Side-chain swaps in a nanobody against a TerB family protein

The target is a TerB family tellurite resistance protein from Flavobacteriia: MKDYKTNWTKDEFKAYLLIYCANADFDESKEEKTFIKSHTTIENFDDIQREFDEDSDFTSIQKIQWSLNNHGYTESETEVLLQDIKDLFVSDHHYTLLERNIYTVLKRLFKS

The starting nanobody, numbered sequentially along its chain: EVQLVESGGGLVQAGGSLRLSCVASGIGSLSSLAAWYRQPPGNERDWVATIFGFLEFYADSVKGRFTVSRDNAKNTLYLQMNSLEPEDTATYYCWDFGRRIWGQGTLVTVSS

Co-folded model of the target and the binder:
Amino acid sequence: MKDYKTNWTKDEFKAYLLIYCANADFDESKEEKTFIKSHTTIENFDDIQREFDEDSDFTSIQKIQWSLNNHGYTESETEVLLQDIKDLFVSDHHYTLLERNIYTVLKRLFKS
Amino acid sequence: EVQLVESGGGLVQAGGSLRLSCVASGIGSLSSLAAWYRQPPGNERDWVATIFGFLEFYADSVKGRFTVSRDNAKNTLYLQMNSLEPEDTATYYCWDFGRRIWGQGTLVTVSS
């Protein structure tokens, strides 16, 4: 099984994950990009966006899974990240049962 | 057009088993993030199980009895339901994150 290790910083991982959430339907809005940039401190947003754009859905999931297992986030950093994901979902007017499920899965992954 | 089609539902006695299928048709593959939900008669739609890459997550009420799986070659999501109980009676829906759509549902009725 190929292992999709990443060299992301915490903020690069956060940006990638937020981009993934915003782009499930192939349409990341300018408002969502602004949200992501304002909730991360990375200077290489365009590089992370490009990496996401080049990754297949399978590759994206594998990178996210590896990073979730190796992220080094404290409990409080995790809560901030989870809140930012929820806020992103609300900002695009799509906070539904489905988005709550995605949030729940991510929360469980962080606590595993 | 893109469609998700659930099948495999039916009438089964308590203690029995069923395997549900969800086939994605149209353009593109099923997302690596996909889920099963169910709607009991007269109630809201509830989460059942999620597949996230190679990871599986289950609602407490079905853990140990249901197994979600994916066959990429067939573009199909499965739900194996064992040890069925009358409380499992519901219309079962699959959901695909990348498409942000639901299937039409397949009815499962568990008699005592």

Nothing here is measured; all structures and effects on binding are computed predictions.

1. Q: The starting binder has no reliable placement on the target, so its F97, in CDR3, has no assignable partners. Could you help me understand how F97R affects recognition? A: Predicted recognition improves, and the swap is kept. R97 forms a salt bridge with target D57, hydrogen-bonds to the Y20 backbone, and lies against Y20, A24 and L98. Arginine probably helps locate the binder by pairing a long nonpolar stem with a charged tip.

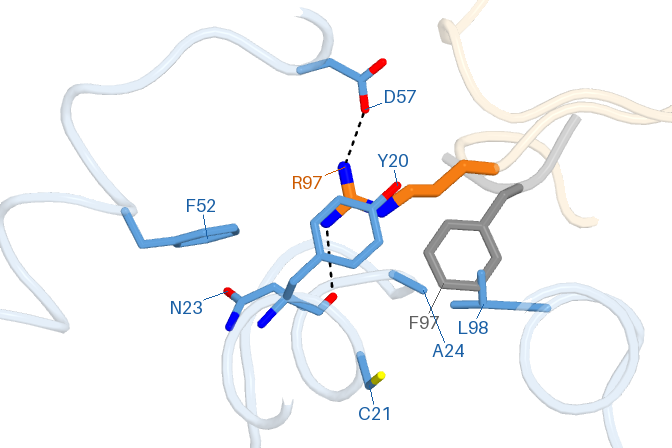
F97R among target residues including Y20, A24, D57 and L98, with the old side chain gray, the new one orange and the target blue. In every panel, a dashed line is a polar contact in that particular model; the text goes by what most predictions agree on, which may be fewer bonds.

2. Q: Binder S32, in CDR1, rests on target F58 and hydrogen-bonds through its backbone to D57. How does binding shift, if at all, with S32G? A: Predicted binding shifts sharply upward, making this the best design so far. G32 gives up F58 but keeps the bond, and binder S31 and L33 now engage target D57 too. Removing the side chain may let the loop settle closer.

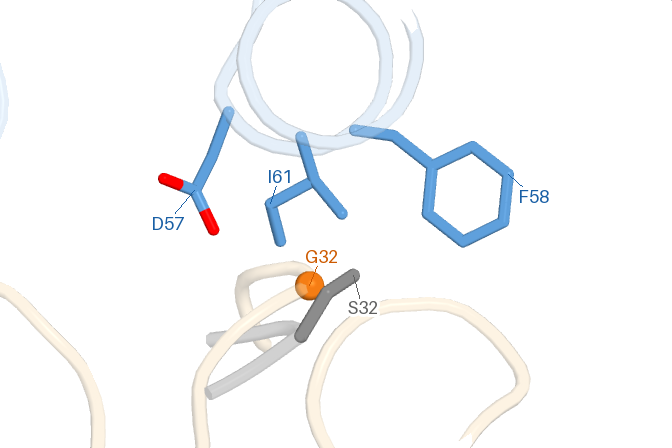
S32G beside target D57, F58 and I61.

3. Q: Binder L33 touches target Y20 and I102 and bonds through its backbone to D57. Binder L55 grazes target Q65 and L109, while binder E56 has no lasting partner. Is the L33F, L55F, E56I variant predicted to strengthen or weaken binding? A: It is predicted to weaken it greatly, and is dropped. Both rings add contact, but binder G32 loses its bond to target D57. This variant alone cannot assign the blame.

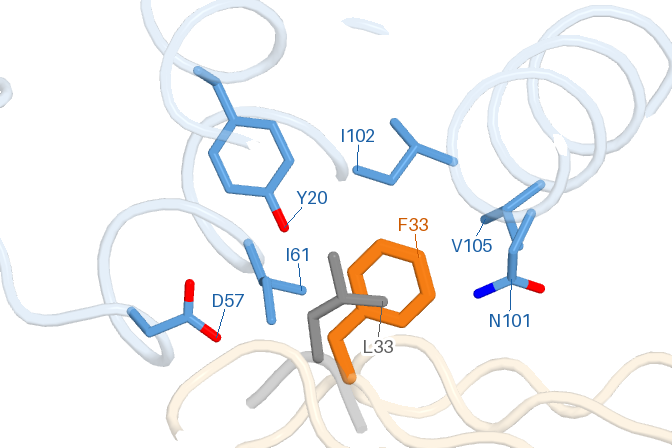
L33F with target Y20, D57, I61, I102 and V105.

4. Q: Binder L55, in CDR2, only brushes target Q65 and L109. What is the expected affinity change for L55F alone? A: A large predicted decrease, so leucine stays. The ring presses on both residues, but backbone bonds from binder L33 to target D57 and from binder G98 to target A24 disappear. In this sequence context, fitting the ring may pull the other loops out of place.

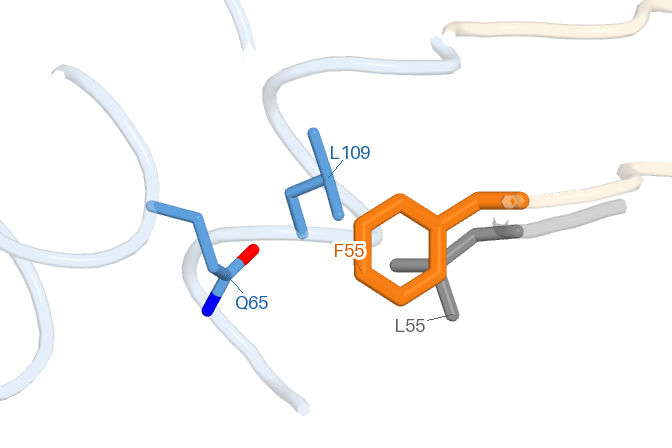
L55F next to target Q65 and L109.

5. Q: Binder L33 lies against target Y20 and I102, its backbone bonded to D57. Does L33F alone reduce binding? A: Yes, predicted binding falls steeply, and the swap is discarded. F33 still meets target Y20 and I102 but loses the D57 bond, and binder S31 also leaves D57. The bulkier ring probably props CDR1 away from that aspartate.

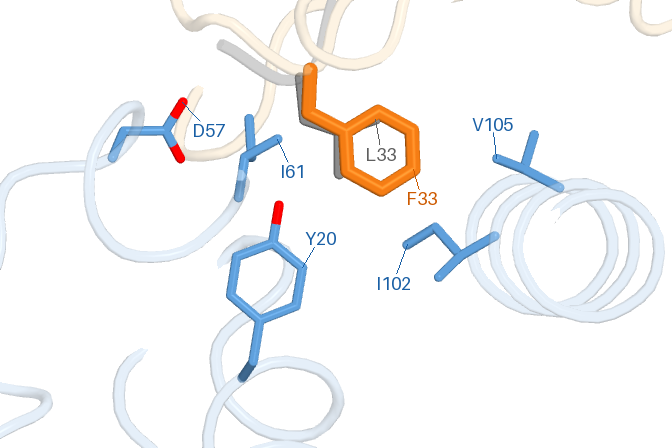
L33F amid target Y20, D57, I61, I102 and V105.

6. Q: Binder F57 sits on target V105 and R108. I wonder what F57W does to recognition? A: Modelled recognition suffers badly, and the swap is not kept. The variant has no dependable bound arrangement, so there are no new contacts to read. Tryptophan may simply be too large for the space beside this helix.

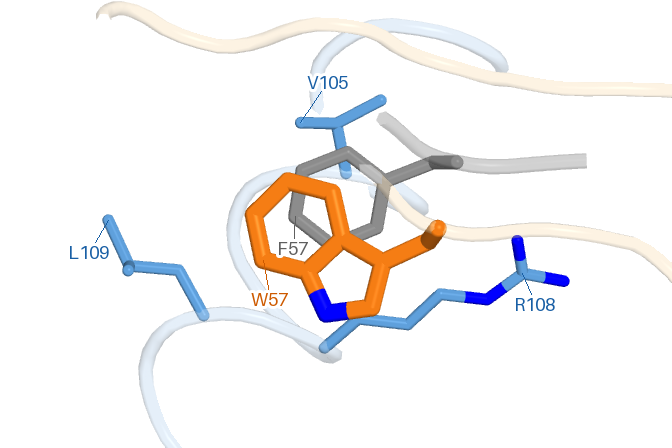
F57W with target V105, R108 and L109.

7. Q: Binder L30 has no stable partner, L55 skims target Q65 and L109, and binder F57 rests on target V105 and R108. Can you tell me how binding shifts with L30S, L55F and F57T together? A: It shifts upward in the prediction, and all three are carried forward. S30 pairs backbone to backbone with target D57 and F58. F55 covers target V105, R108 and L109, T57 hydrogen-bonds to target R108, and binder D60 forms a salt bridge with that arginine. Since L55F alone is harmful, the smaller T57 may make room for the ring, though no single swap can claim the gain.

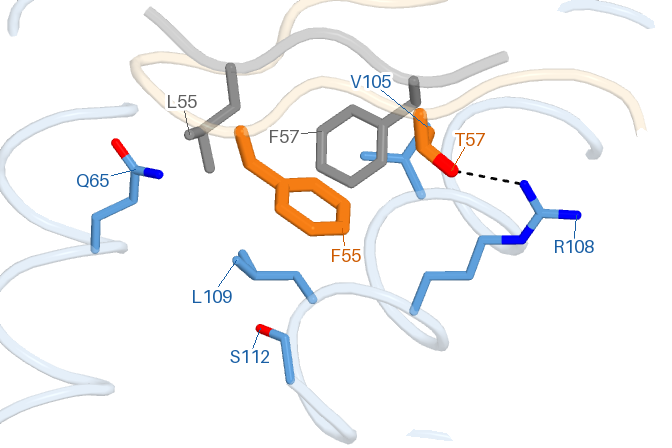
L55F and F57T near target Q65, V105, R108 and L109.

8. Q: Binder G32 bonds to target D57, and binder R97 contacts target Y20, N23, A24 and D57. Binder R100 holds target N23, D25 and F26, with a salt bridge to D27. Are G32F, R97V and R100T together predicted to strengthen or weaken binding? A: They are predicted to weaken it severely, and none is kept. No trustworthy complex emerges. Crowding in CDR1 and the loss of the arginines facing acidic residues are both plausible causes.

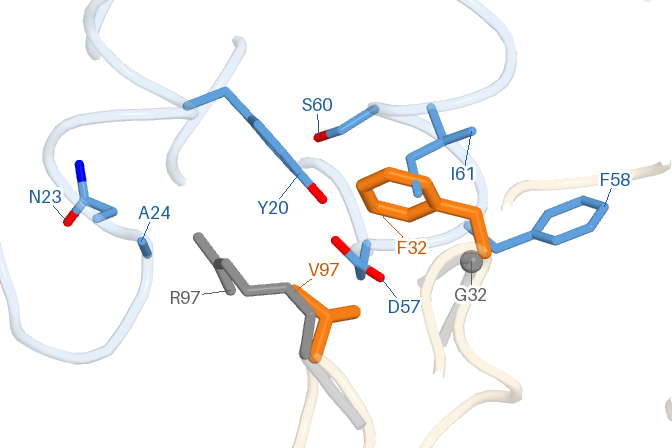
R97V and G32F, laid onto the earlier design's pose, with target Y20, N23, A24, D57 and F58.

9. Q: Binder Y58 hydrogen-bonds to target R108 through its backbone. What affinity change is expected for Y58G? A: None to speak of is predicted, and tyrosine stays. Glycine makes the same bond, which suggests that the ring contributes little to this interface.

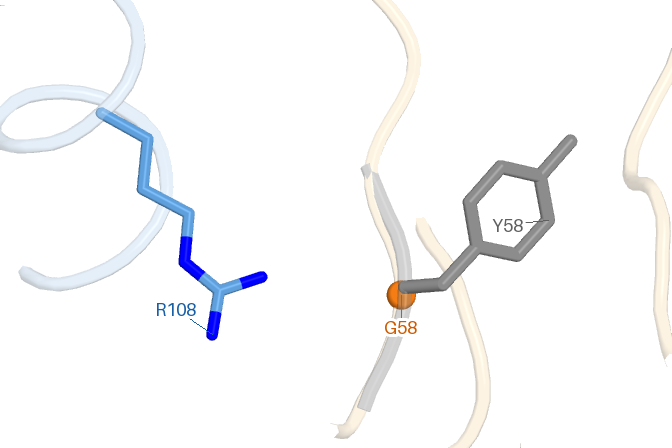
Y58G beside target R108.

10. Q: Binder G53 and F54 lightly touch the target around Q62 and Q65, while binder T57 contacts target V105 and bonds to R108. Does combining G53S, F54N and T57D reduce binding? A: Yes, by a large predicted margin, so the variant is set aside. S53 bonds to target Q65, but N54 finds no steady partner and the binder's new D57 merely grazes target T104. No salt bridge from it to target R108 appears. Losing threonine's hold may matter, but the swaps are not separated here.

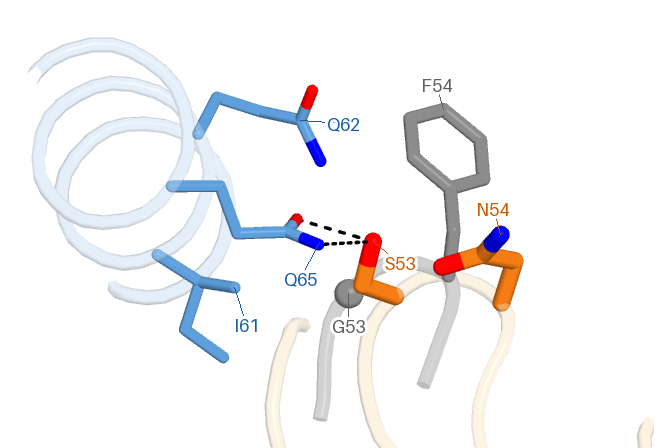
G53S and F54N facing target I61, Q62 and Q65.

11. Q: Binder F52 nestles among target Y20, I61, Q65, V105, L106 and L109. Could you explain the effect of F52Y on recognition? A: Predicted recognition suffers greatly, and phenylalanine stays. Y52 meets only target V105, R108 and L109, while binder S30 and G32 lose their backbone bonds to the target. The mostly nonpolar pocket probably cannot satisfy a buried hydroxyl, forcing the binder to shift.

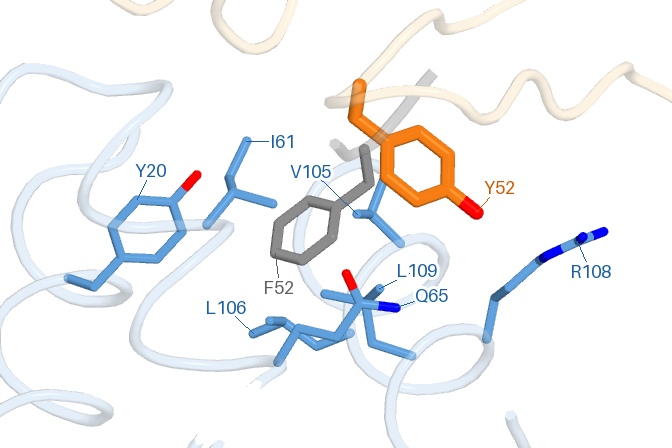
F52Y among target Y20, I61, Q65, V105, L106, R108 and L109.

12. Q: Binder R97 lies along target Y20, N23, A24 and D57, bonding to the N23 and A24 backbones. Which way, if any, does binding shift with R97I? A: Computed binding shifts downward, so arginine is retained. I97 still touches target Y20, A24 and D57, but its side chain cannot donate hydrogen bonds, which likely accounts for the loss.

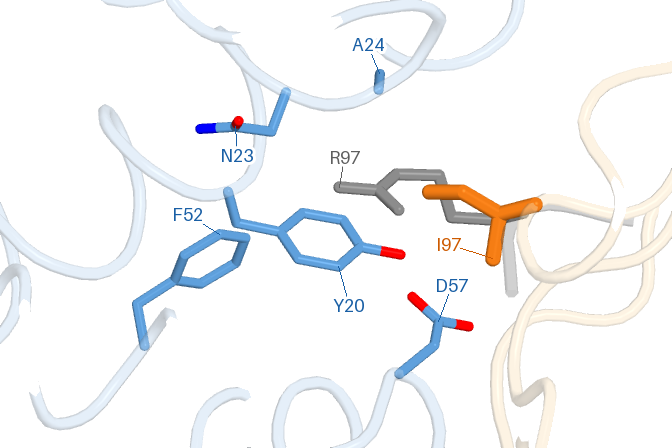
R97I with target Y20, N23, A24 and D57.

13. Q: Binder G32 meets the target through a backbone bond to D57. Is G32Q predicted to strengthen or weaken binding? A: It is predicted to weaken it sharply, and is rejected. Q32 keeps that bond and reaches target F58 and I61, but binder S30 and L33 lose their backbone bonds to the target. As with serine, a side chain here seems to wedge the loop away.

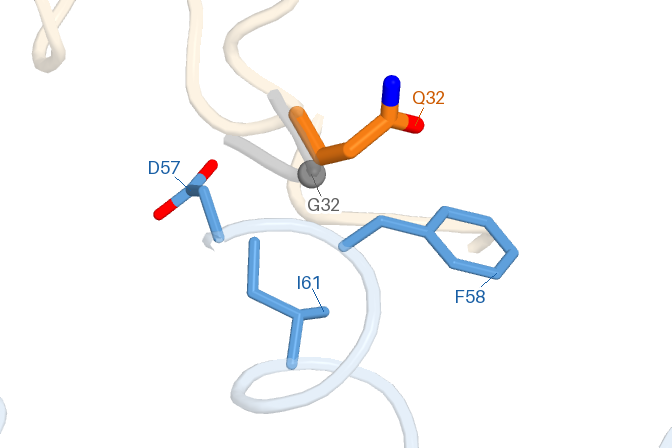
G32Q against target D57, F58 and I61.

14. Q: Binder L33 touches target I102 and bonds through its backbone to D57. What is the expected affinity change for L33I? A: A decrease is expected, and leucine remains. The bond survives, but the contact with target I102 goes, and binder F52 parts from target Y20. Together with L33F, this suggests that leucine's shape matters beyond its being nonpolar.

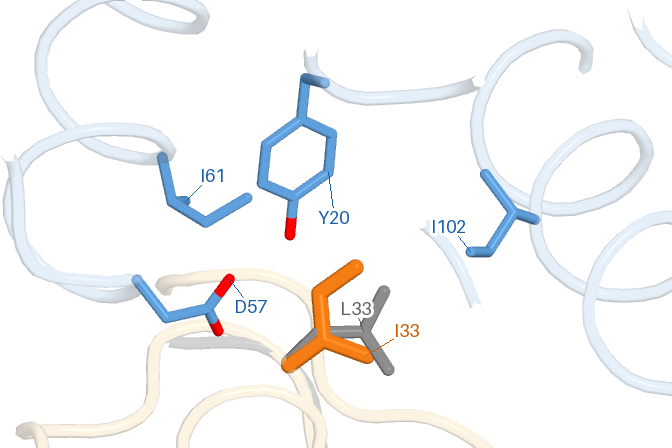
L33I near target Y20, D57, I61 and I102.

15. Q: Binder S29 brushes target S56 and D57, binder F55 covers target V105, R108 and L109, and binder R97 engages target Y20, N23, A24 and D57. Does the S29Q, F55D, R97I variant reduce binding? A: Yes, modelled binding drops heavily, and the variant is abandoned. The binder can no longer be placed with confidence. R97I is already costly alone, and putting a charge against target V105 and L109 may compound it.

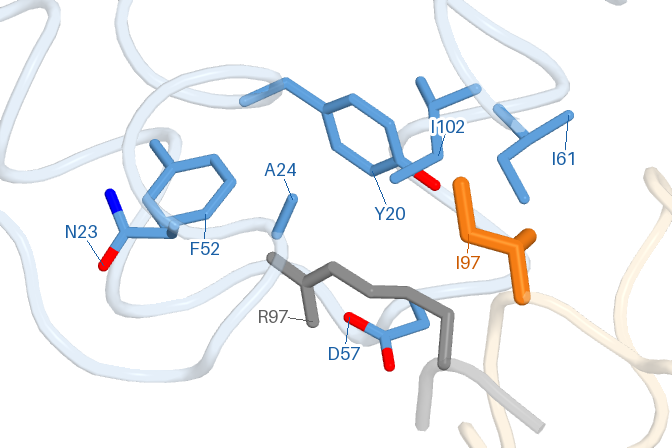
R97I amid target residues including Y20, N23, A24 and D57.

16. Q: Binder S29 skims target S56 and D57, binder S30 pairs with the target backbone at D57 and F58, and binder R97 bonds to target N23 and A24. I wonder how S29R, S30K and R97H together affect recognition? A: Predicted recognition looks essentially the same, and the best design so far stands. R29 bonds to the target backbone at D53, E54 and D55, and K30 preserves the pairing. H97 lacks arginine's hydrogen bonds, and binder R100 loses its salt bridge to target D27. Gains and losses may cancel.

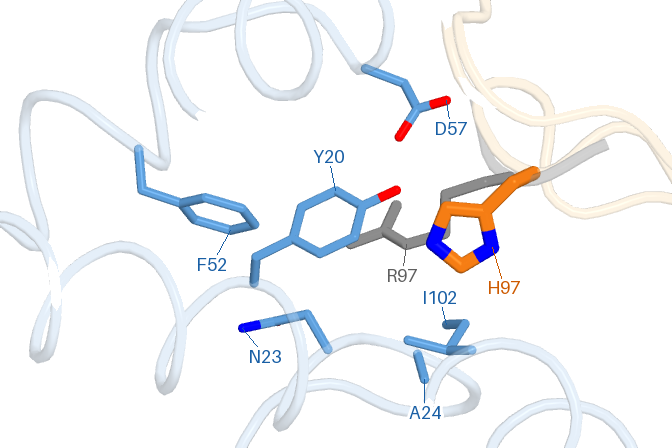
R97H with target Y20, N23, A24, D57 and I102.

17. Q: Binder G53 makes only glancing contact with target I61, Q62 and Q65. Could you tell me how binding shifts, if at all, with G53S? A: It is predicted to shift downward, so glycine stays. S53 hydrogen-bonds to target Q62 and Q65, yet binder S30 and G32 lose their backbone bonds around target D57. The added side chain may tilt the binder, gaining locally at the expense of CDR1.

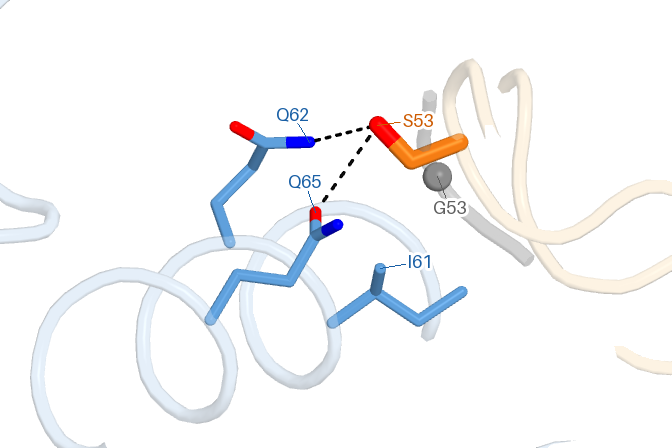
G53S beside target I61, Q62 and Q65.

18. Q: Binder G32 and Y58 bond through their backbones to target D57 and R108 respectively, and binder F52 fills the pocket around target I61 and L106. Is the G32S, F52I, Y58W variant predicted to strengthen or weaken binding? A: It is predicted to weaken it, and is not adopted. Both bonds persist and S32 touches target F58 and I61, but I52 misses target Y20, Q65 and L106. Restoring serine undoes an earlier gain, and a less filled pocket may add to the cost.

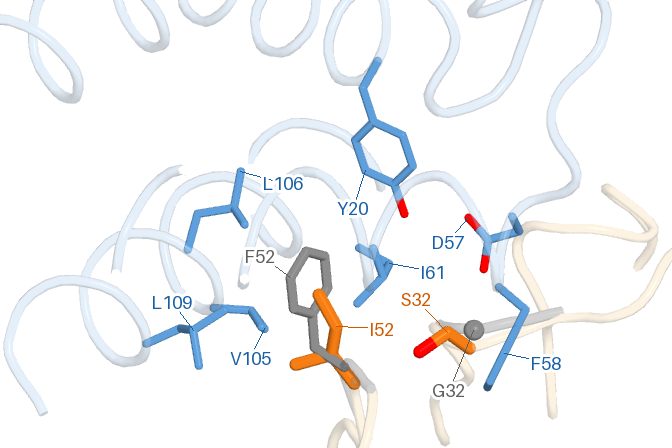
F52I and G32S with target Y20, D57, F58, I61, V105, L106 and L109.

19. Q: Binder F52 contacts target Y20, I61, Q65, V105, L106 and L109, with a backbone bond to Q65. Does F52M reduce binding? A: No, predicted binding holds, though without a gain phenylalanine is kept. M52 retains target I61, V105, L106 and L109 and the Q65 bond. A flexible nonpolar chain can apparently stand in for the ring.

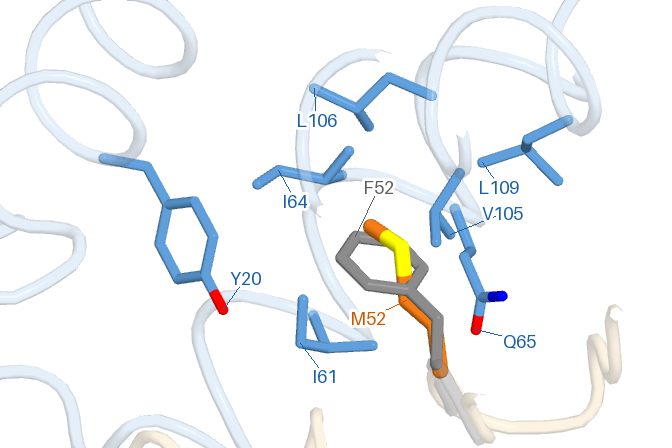
F52M among target Y20, I61, Q65, V105, L106 and L109.

The best design overall is variant 7, which carries L30S, S32G, L55F, F57T and F97R. It has a confidently modelled interface and is predicted to bind far better than the start.

Its sequence: EVQLVESGGGLVQAGGSLRLSCVASGIGSSSGLAAWYRQPPGNERDWVATIFGFFETYADSVKGRFTVSRDNAKNTLYLQMNSLEPEDTATYYCWDRGRRIWGQGTLVTVSS

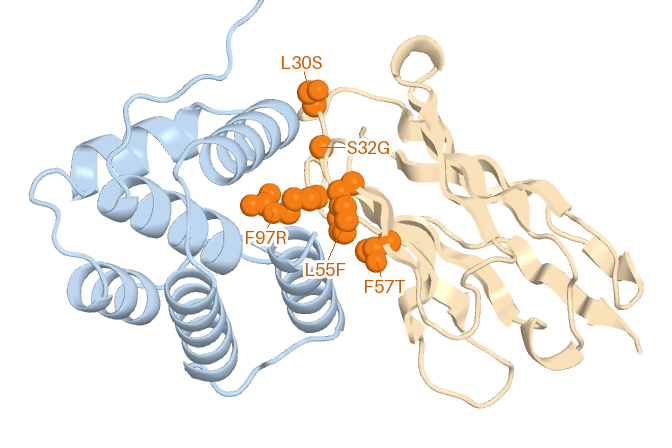
The whole final complex, with the target pale blue, the binder pale orange and the side chains that differ from the start as orange spheres.

Against this target, the predictions favor a CDR1 whose backbone, from binder position 30 to 33, lies close enough to bond with target D57 and F58. That calls for glycine at 32 and for leucine at 33, which reaches target I102. In CDR3 they favor arginine at 97, bonding to the target backbone at N23 and A24. Binder R100 pairs with target D27, although it is never changed alone.

In CDR2, the predictions favor phenylalanine or methionine at 52, filling the nonpolar pocket of target I61, V105, L106 and L109, followed by glycine at 53. Binder F55 and T57 cover target V105 and R108, but F55 is favored only in the company of T57 and S30. Binder position 58 appears to need only its backbone. The unchanged framework also takes part, with Y37 and W47 against the target helix around N101, and binder D60 paired with target R108.

The swaps to avoid, as modelled, add a side chain at binder position 32 or 53, put a ring or an early branch at 33, a hydroxyl on the ring at 52 or tryptophan at 57, or leave 97 purely nonpolar. Aspartate at 55 or 57 is suspect, though seen only alongside other swaps. A new local contact tends to be a poor trade when it costs CDR1 its backbone bonds to target D57.